# Reading a nanobody interface with PatD, edit by edit

The target is heterocyst frequency control protein PatD from Nostocaceae: MQNNDELINKSQTLLTQLKNIPNNQIKIEQLHQIQAELASLLPQIQFELTSARMDSRWDEASEYRQVYQECENALDSVRTAIFKSTIIGINQDNLTELQKILDEVKTASKTQQRIKLVMSSLRLVQKLLK

The starting nanobody, numbered sequentially rather than by an antibody scheme: QVQLQESGGGLVQPGGSLRLSCAASGFLTKHEMLSWVRQAPEKGLEWVSTIEYDGSAKYYKDSVKGRFTVSRDNAKNTLYLQMNSLKPEDAAQYYCARFDLYDTSKSLEGAMLRGQGTQVTVSS

Predicted complex (target, then binder):
Amino acid sequence: MQNNDELINKSQTLLTQLKNIPNNQIKIEQLHQIQAELASLLPQIQFELTSARMDSRWDEASEYRQVYQECENALDSVRTAIFKSTIIGINQDNLTELQKILDEVKTASKTQQRIKLVMSSLRLVQKLLK
Amino acid sequence: QVQLQESGGGLVQPGGSLRLSCAASGFLTKHEMLSWVRQAPEKGLEWVSTIEYDGSAKYYKDSVKGRFTVSRDNAKNTLYLQMNSLKPEDAAQYYCARFDLYDTSKSLEGAMLRGQGTQVTVSS
């Protein structure tokens, strides 16, 4: 049972979209794009959770349940930001964190590294939208 | 409560085709994926295919890609597996299944809801 890097690829797409936001200002158009990408992650996370359960990889299953919850939390954050219709600035500490995660994605080859990167990505999104 | 019932199994020759059905009684939530899993004698459960609630994405085990097609008819609450070009290694008890996203047990029995299954036998 496998889902060939689809989860990490979608997370990388999300982070790259954040890196390329003009003037480091998140506007309503970018919020809708982030919302769509996060929504596409939910079924991928569910598939990885199912795969882990079927293979008796119970530690990974527990981690994927947490990733699912974090993705739902990130979606809630985006929905709140869309409701506020506000411009959200990306500060330097968050840009540094974003670049670090993007660099780590390039070298991630183990399942545990990939899970941690997805979790970090989802938590960064929540942090950026506060 | 959701109950699942599989049907459509039988005996076929190698290269033959079967279409399995899974009737769901009860209500499925909007985020529930449905899966086909199978079990050959004296082997563990093996994942075969998964389909998203709205049918927008379909996933297959590599060994069945191009031969099996999963589909669903939400108006009938029915999941299907069209199996073409069947091989002896496809012989198994086939189950449709849903997995509880929030189950914290470390067991498939706690996480998975499935029916009684339907037997597929492939013999020359």

The site is a helical surface of PatD, with hydrophobic Pro43, Phe47 and Met54 alongside charged Arg53, Arg65 and Glu72. The binder's CDR2 sits at target Pro43 and Phe47, its framework covers Phe47 and Met54, and its CDR3 backbone hydrogen-bonds to both arginines. All structures and binding changes here are computed, and none has been checked by measurement.

## CDR3 and the contact at target Pro43

The first mutant changes binder tyrosine 102 to histidine and alanine 111 to tryptophan, and predicted binding suffers relative to the start. Tyr102 originally grazes target Arg53, Arg65, Tyr68 and Glu72, while binder Ala111 rests against Arg53. The mutant cannot be placed reliably on the target, so there are no new contacts to explain the loss.

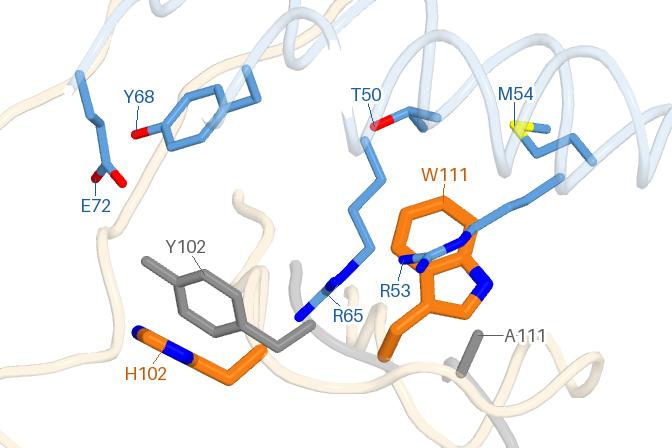
Tyrosine 102 to histidine and alanine 111 to tryptophan, with old side chains gray, new ones orange, and target Thr50, Arg53, Met54, Arg65, Tyr68 and Glu72 blue. In every panel, a dashed line is a polar contact in that particular model; only those that persist from model to model count as bonds in the text.

Binder glutamate 52 to asparagine is classed as strongly affinity-enhancing in the prediction. Glu52 lies against target Pro43, whereas the shorter Asn52 hardly reaches it. With no contact gained, the benefit may come from removing a charge that is costly to shield from water beside a nonpolar ring. This becomes the best design so far.

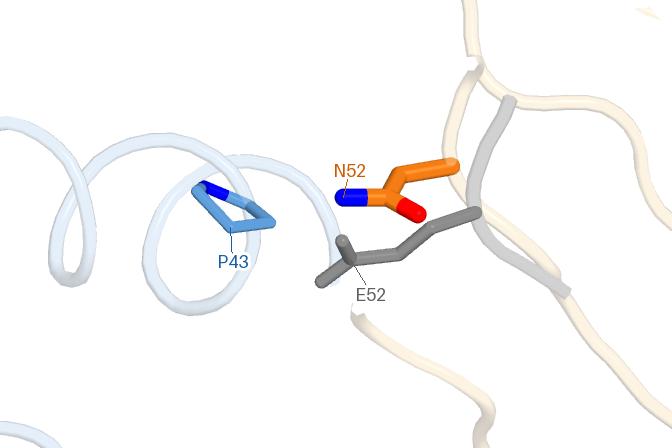
Glutamate 52 to asparagine, beside target Pro43.

Binder phenylalanine 99 to glutamate gives a worse predicted binder and is dropped. Phe99 covers target Thr50 and Met54. Glu99 keeps the Thr50 contact, hydrogen-bonds to it and forms a salt bridge with target Arg53, but leaves Met54. Binder Trp47 also loses target Phe47. The new polar bonds apparently do not repay the lost hydrophobic packing.

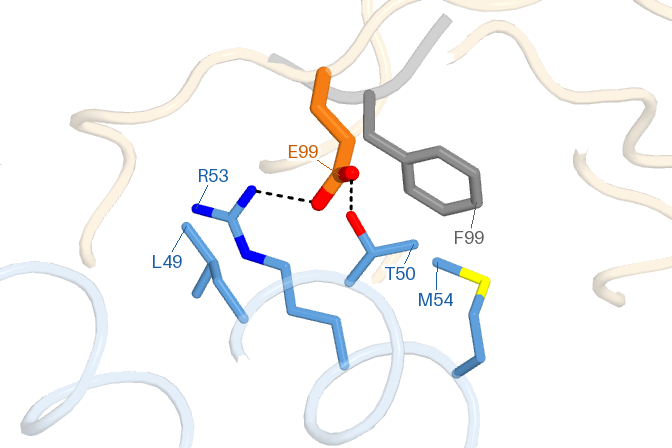
Phenylalanine 99 to glutamate, with target Leu49, Thr50, Arg53 and Met54.

## CDR1 and CDR3 around target Gln46 and Glu72

Changing binder glutamate 32 to aspartate and aspartate 100 to histidine improves predicted affinity. Their own contacts hold steady: residue 32 brushes target Gln46, and residue 100 keeps its backbone hydrogen bond to target Arg53. Nearby, binder Lys30 gains a backbone hydrogen bond to target Gln46 and a salt bridge with Glu72, and binder His31 settles against target Tyr68, though some other contacts go. CDR1 may be seated better, but neither edit can be credited alone. Both are carried forward.

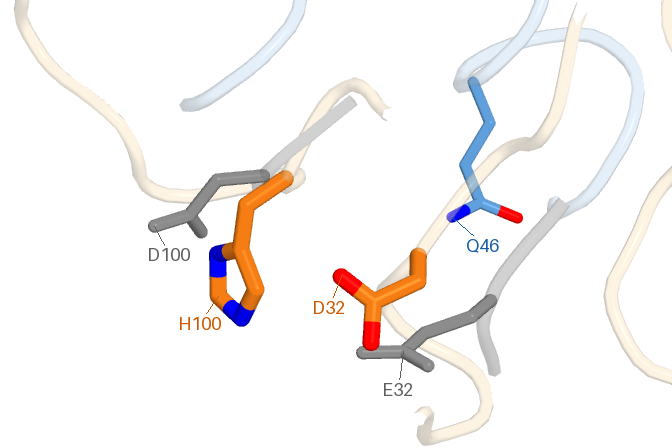
Aspartate 100 to histidine and glutamate 32 to aspartate, with target Gln46.

With binder lysine 30 to serine and phenylalanine 99 to tyrosine, modelled binding suffers badly, and neither is kept. Ser30 retains the backbone bond to target Gln46 but loses the Glu72 salt bridge. Tyr99 covers target Thr50, Arg53 and Met54, just as Phe99 now does. The lost charge or an awkwardly buried hydroxyl could be responsible.

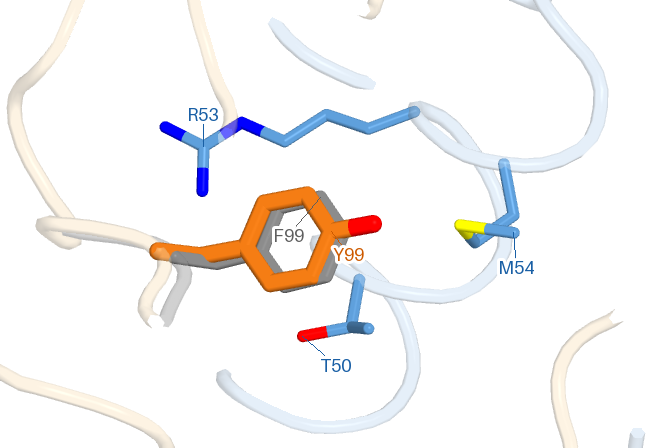
Phenylalanine 99 to tyrosine, against target Thr50, Arg53 and Met54.

The mutant taking binder lysine 30 to glutamate and tyrosine 102 to leucine is computed to be about affinity-neutral and is set aside. Residue 30 gives up its bonds to target Gln46 and Glu72, while residue 102 trades a hydrogen bond to Glu72 for packing against target Tyr68 and Gln69. Either that packing compensates, or the salt bridge is worth less than it looks.

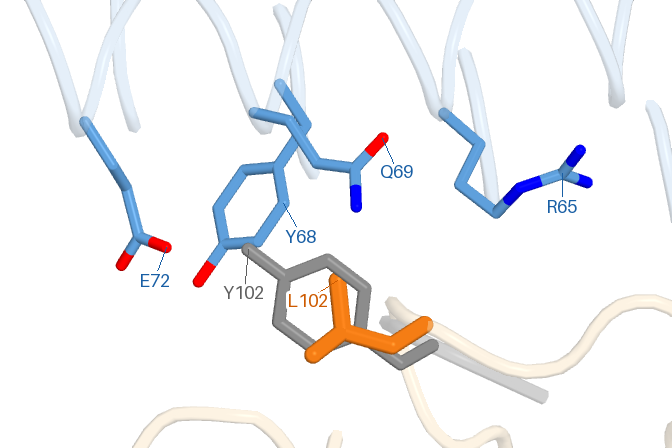
Tyrosine 102 to leucine, among target Arg65, Tyr68, Gln69 and Glu72.

Binder phenylalanine 99 to tryptophan with leucine 101 to asparagine brings no real change in predicted binding. Trp99 covers the same target residues as Phe99. Asn101 keeps leucine's contacts with target Arg53 and Tyr68, adds a hydrogen bond to Tyr68, and reaches target Gln46 and Leu49. Binder Lys30, however, comes near the like charge of target Arg79. These effects may cancel, and the best design so far stands.

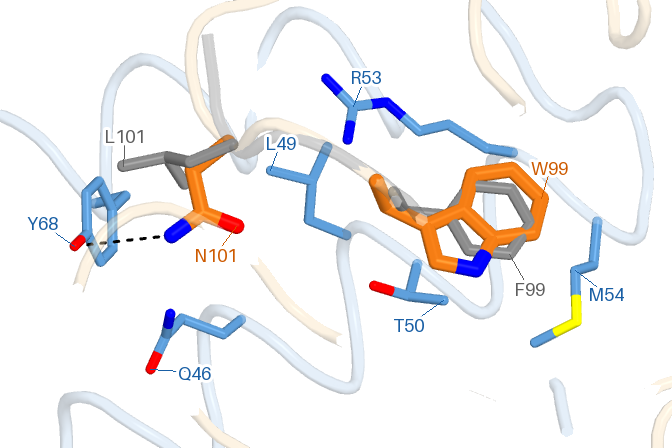
Leucine 101 to asparagine and phenylalanine 99 to tryptophan, with target Gln46, Leu49, Thr50, Arg53, Met54 and Tyr68.

## The target's aromatics: Phe47, Tyr68 and Trp58

Changing binder tyrosine 59 to arginine and serine 107 to phenylalanine weakens predicted affinity, so both are dropped. Tyr59 lies on target Phe47 and hydrogen-bonds to the Pro43 backbone. Arg59 stays on Phe47 but bonds instead to target Gln44 and forms a salt bridge with Glu48, while binder Trp47 comes off Phe47. Residue 107 only skims target Trp58 either way. Disturbed aromatic packing is a plausible cause, though the edits are not separated.

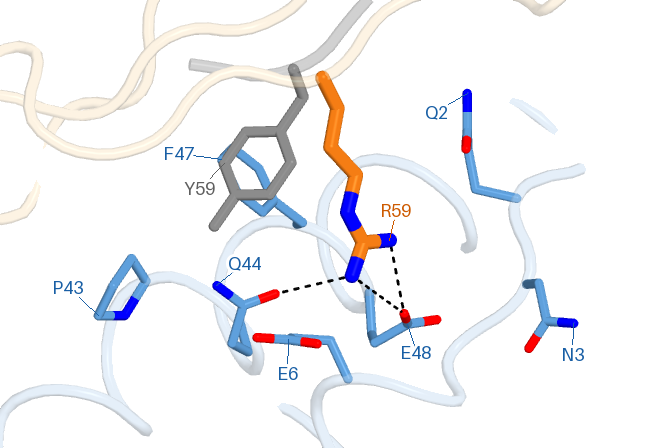
Tyrosine 59 to arginine, with target Gln2, Asn3, Glu6, Pro43, Gln44, Phe47 and Glu48.

As for binder leucine 101 to lysine, computed binding suffers and leucine stays. Lys101 still touches target Tyr68 and gains a salt bridge with Glu72, but loses the backbone bond to target Arg53. Binder His31 also loses Tyr68 and Glu72, so the lysine seems to win its partner at the expense of existing interactions.

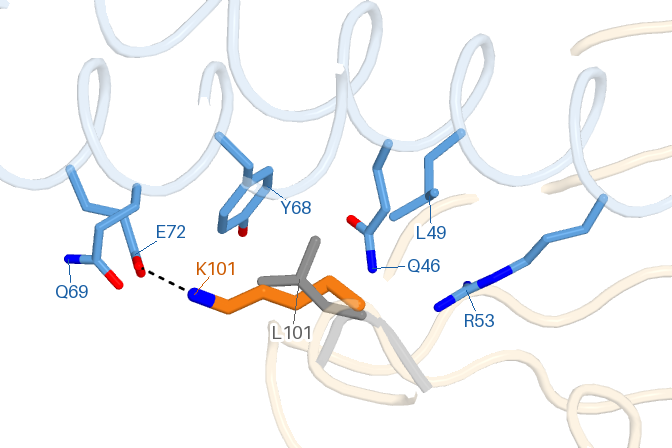
Leucine 101 to lysine, with target Gln46, Leu49, Arg53, Tyr68, Gln69 and Glu72.

Binder leucine 101 to tyrosine is classed as affinity-reducing in the prediction and is not kept. Tyr101 preserves the contacts with target Arg53 and Tyr68 and adds Leu49 and Arg65. However, binder His31 and Tyr102 both lose their hydrogen bonds to target Glu72, suggesting that the large ring displaces its neighbors.

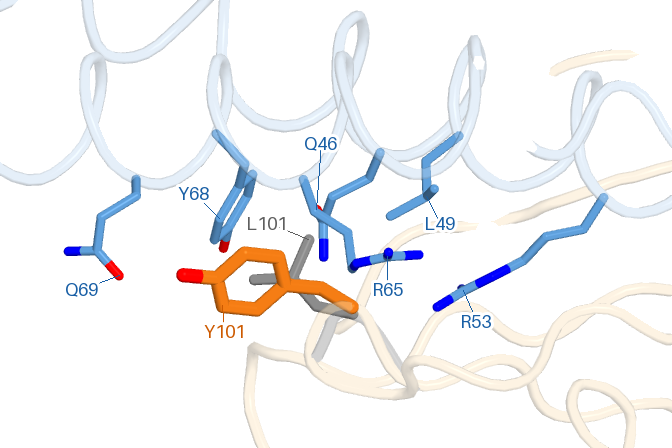
Leucine 101 to tyrosine, with target Gln46, Leu49, Arg53, Arg65, Tyr68 and Gln69.

Binder tyrosine 59 to phenylalanine with serine 107 to aspartate makes essentially no change in modelled binding, and neither is adopted. Without the hydroxyl, Phe59 cannot bond to the target Pro43 backbone, but it still lies on Phe47 and also meets Gln44. Residue 107 remains at the fringe of target Trp58. The ring at 59 probably matters more than its hydrogen bond.

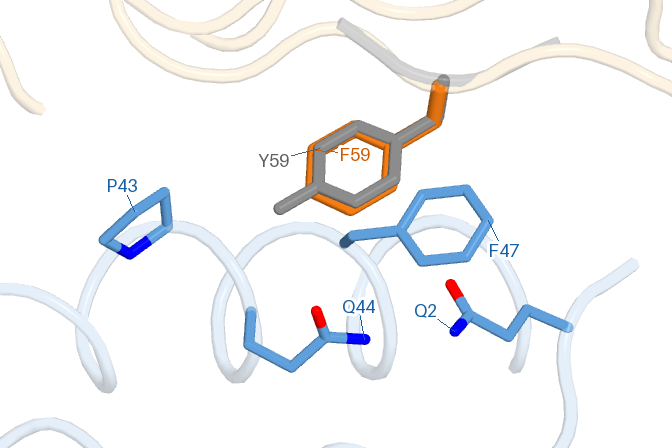
Tyrosine 59 to phenylalanine, with target Gln2, Pro43, Gln44 and Phe47.

Changing binder alanine 111 to tryptophan on its own sharply weakens predicted affinity, so alanine stays. Ala111 now rests on target Trp58, and Trp111 extends over Arg53 and Met54 as well. Meanwhile, binder Val37 and Leu108 lose target Met54, and binder Thr50 loses target Phe47. The indole likely acts as a wedge, holding the surrounding surfaces apart.

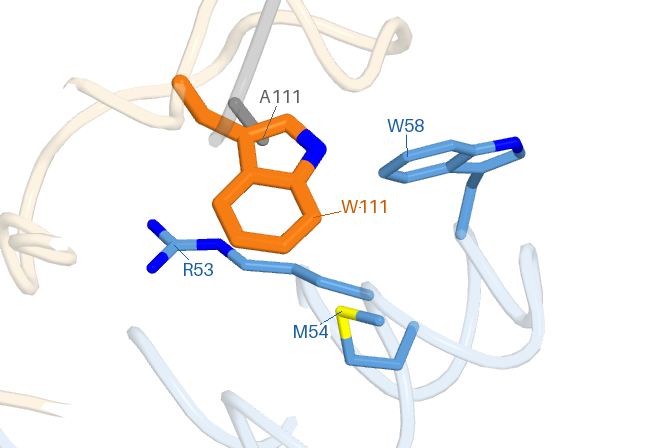
Alanine 111 to tryptophan, with target Arg53, Met54 and Trp58.

## CDR3 near target Arg65, and CDR2 over Phe47

With binder leucine 101 to threonine and threonine 104 to aspartate, predicted binding improves. Thr101 keeps the backbone bond to target Arg53 and the Tyr68 contact, and adds a hydrogen bond to target Gln46. Residue 104 hardly reaches target Arg65 before or after, but binder Tyr102 now nestles against target Arg65, Tyr68 and Gln69. A smaller, polar residue at 101 may let the loop sit closer, although that edit is not tested alone. This becomes the best design so far.

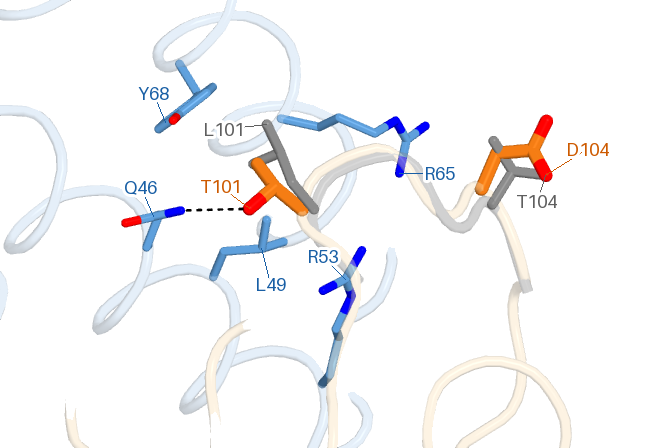
Leucine 101 to threonine and threonine 104 to aspartate, with target Gln46, Leu49, Arg53, Arg65 and Tyr68.

The mutant taking binder tyrosine 59 to arginine and aspartate 104 to phenylalanine is computed to be strongly affinity-reducing and is discarded. The nanobody docks differently. Arg59 loses the bond to target Pro43 and pairs with Glu48, but also approaches the positive charge of target Arg57. Phe104 turns a marginal contact into packing against target Leu49, Arg65 and Tyr68. With the whole binder shifted, the loss cannot be assigned to either edit.

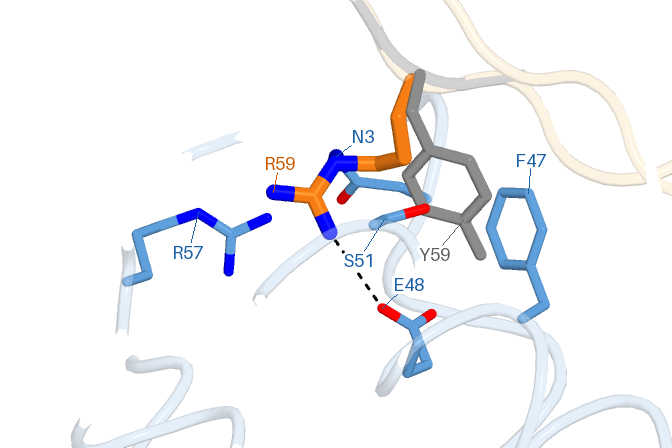
Tyrosine 59 to arginine, with the old binder laid onto the new pose beside target Asn3, Phe47, Glu48, Ser51 and Arg57.

Binder tyrosine 59 to tryptophan brings no appreciable change in predicted binding, and tyrosine stays. Trp59 keeps target Phe47 and replaces the Pro43 backbone hydrogen bond with packing against that proline. This single edit supports the idea that the patch mainly needs an aromatic face.

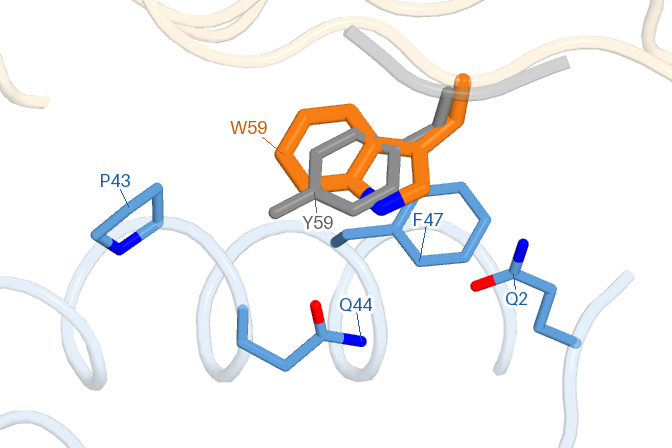
Tyrosine 59 to tryptophan, with target Gln2, Pro43, Gln44 and Phe47.

Changing binder aspartate 104 to lysine leaves expected affinity about as it is, and aspartate stays. Asp104 only brushes target Arg65, while Lys104 lies against it. Since reversing the charge makes so little difference, attraction between residue 104 and that arginine is probably unimportant.

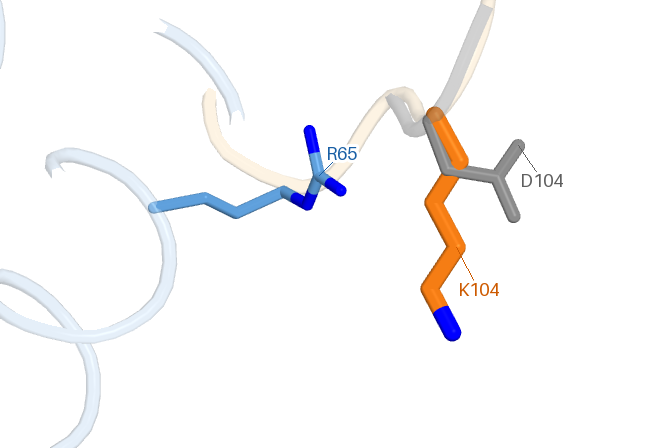
Aspartate 104 to lysine, beside target Arg65.

For binder tyrosine 59 to aspartate with serine 105 to glycine, modelled binding suffers greatly, and both are dropped. Asp59 still touches target Phe47 but loses the Pro43 bond, and Gly105 gives up a faint contact with target Trp58. Binder Trp47 and Tyr102 also come off target Phe47 and Arg65, respectively. A carboxylate is likely a poor partner for the phenyl ring, and glycine may loosen CDR3 too.

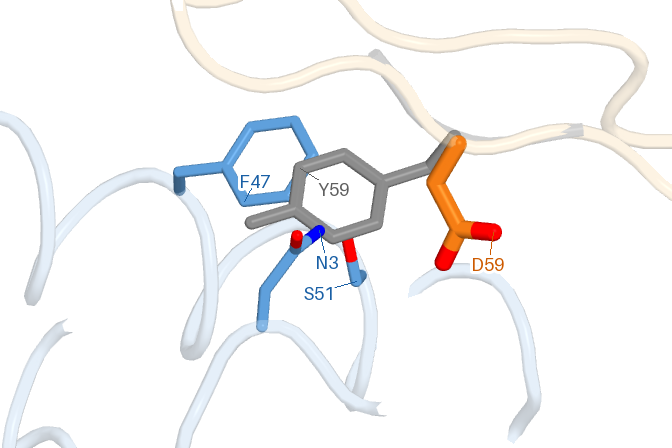
Tyrosine 59 to aspartate, with the old binder laid onto the new pose beside target Asn3, Phe47 and Ser51.

## The whole interface

The best design overall carries glutamate 32 to aspartate, glutamate 52 to asparagine, aspartate 100 to histidine, leucine 101 to threonine and threonine 104 to aspartate. It is predicted to bind far better than the start, with a confidently modelled interface.

Its sequence: QVQLQESGGGLVQPGGSLRLSCAASGFLTKHDMLSWVRQAPEKGLEWVSTINYDGSAKYYKDSVKGRFTVSRDNAKNTLYLQMNSLKPEDAAQYYCARFHTYDDSKSLEGAMLRGQGTQVTVSS

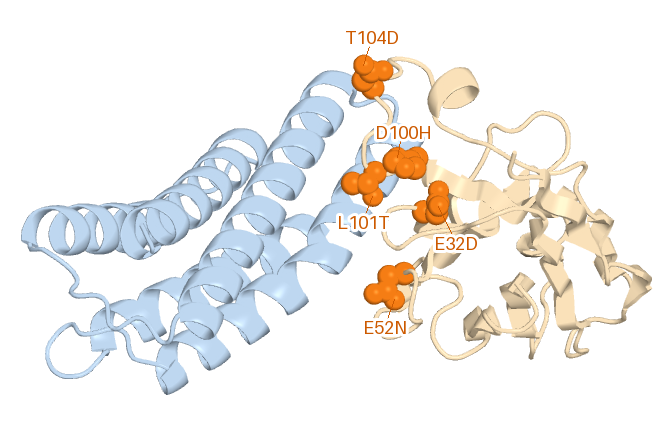
The final complex, with the target pale blue, the binder pale orange and side chains that differ from the start as orange spheres.

The predictions favor hydrophobic cover over target Phe47 and Met54: an aromatic at binder position 59, phenylalanine at 99, and support from binder Val37, Leu45, Trp47 and Leu108. They prefer neutral asparagine to glutamate at binder 52, beside target Pro43, and small alanine at binder 111.

On the polar side, the favored design bonds to target Arg53 and Arg65 through its CDR3 backbone, while binder Lys30, His31 and Tyr102 gather around target Glu72. Compact Thr101 fits this arrangement, as do Asp32 and His100, though all of these binder residues arrive in paired edits. Binder position 104 accepts either charge.

The predictions argue against lysine or tyrosine at binder 101, tryptophan at 111, glutamate at 99 and, on evidence from paired edits, a charge at 59. On this surface, they do not favor a new salt bridge that comes at the cost of existing packing.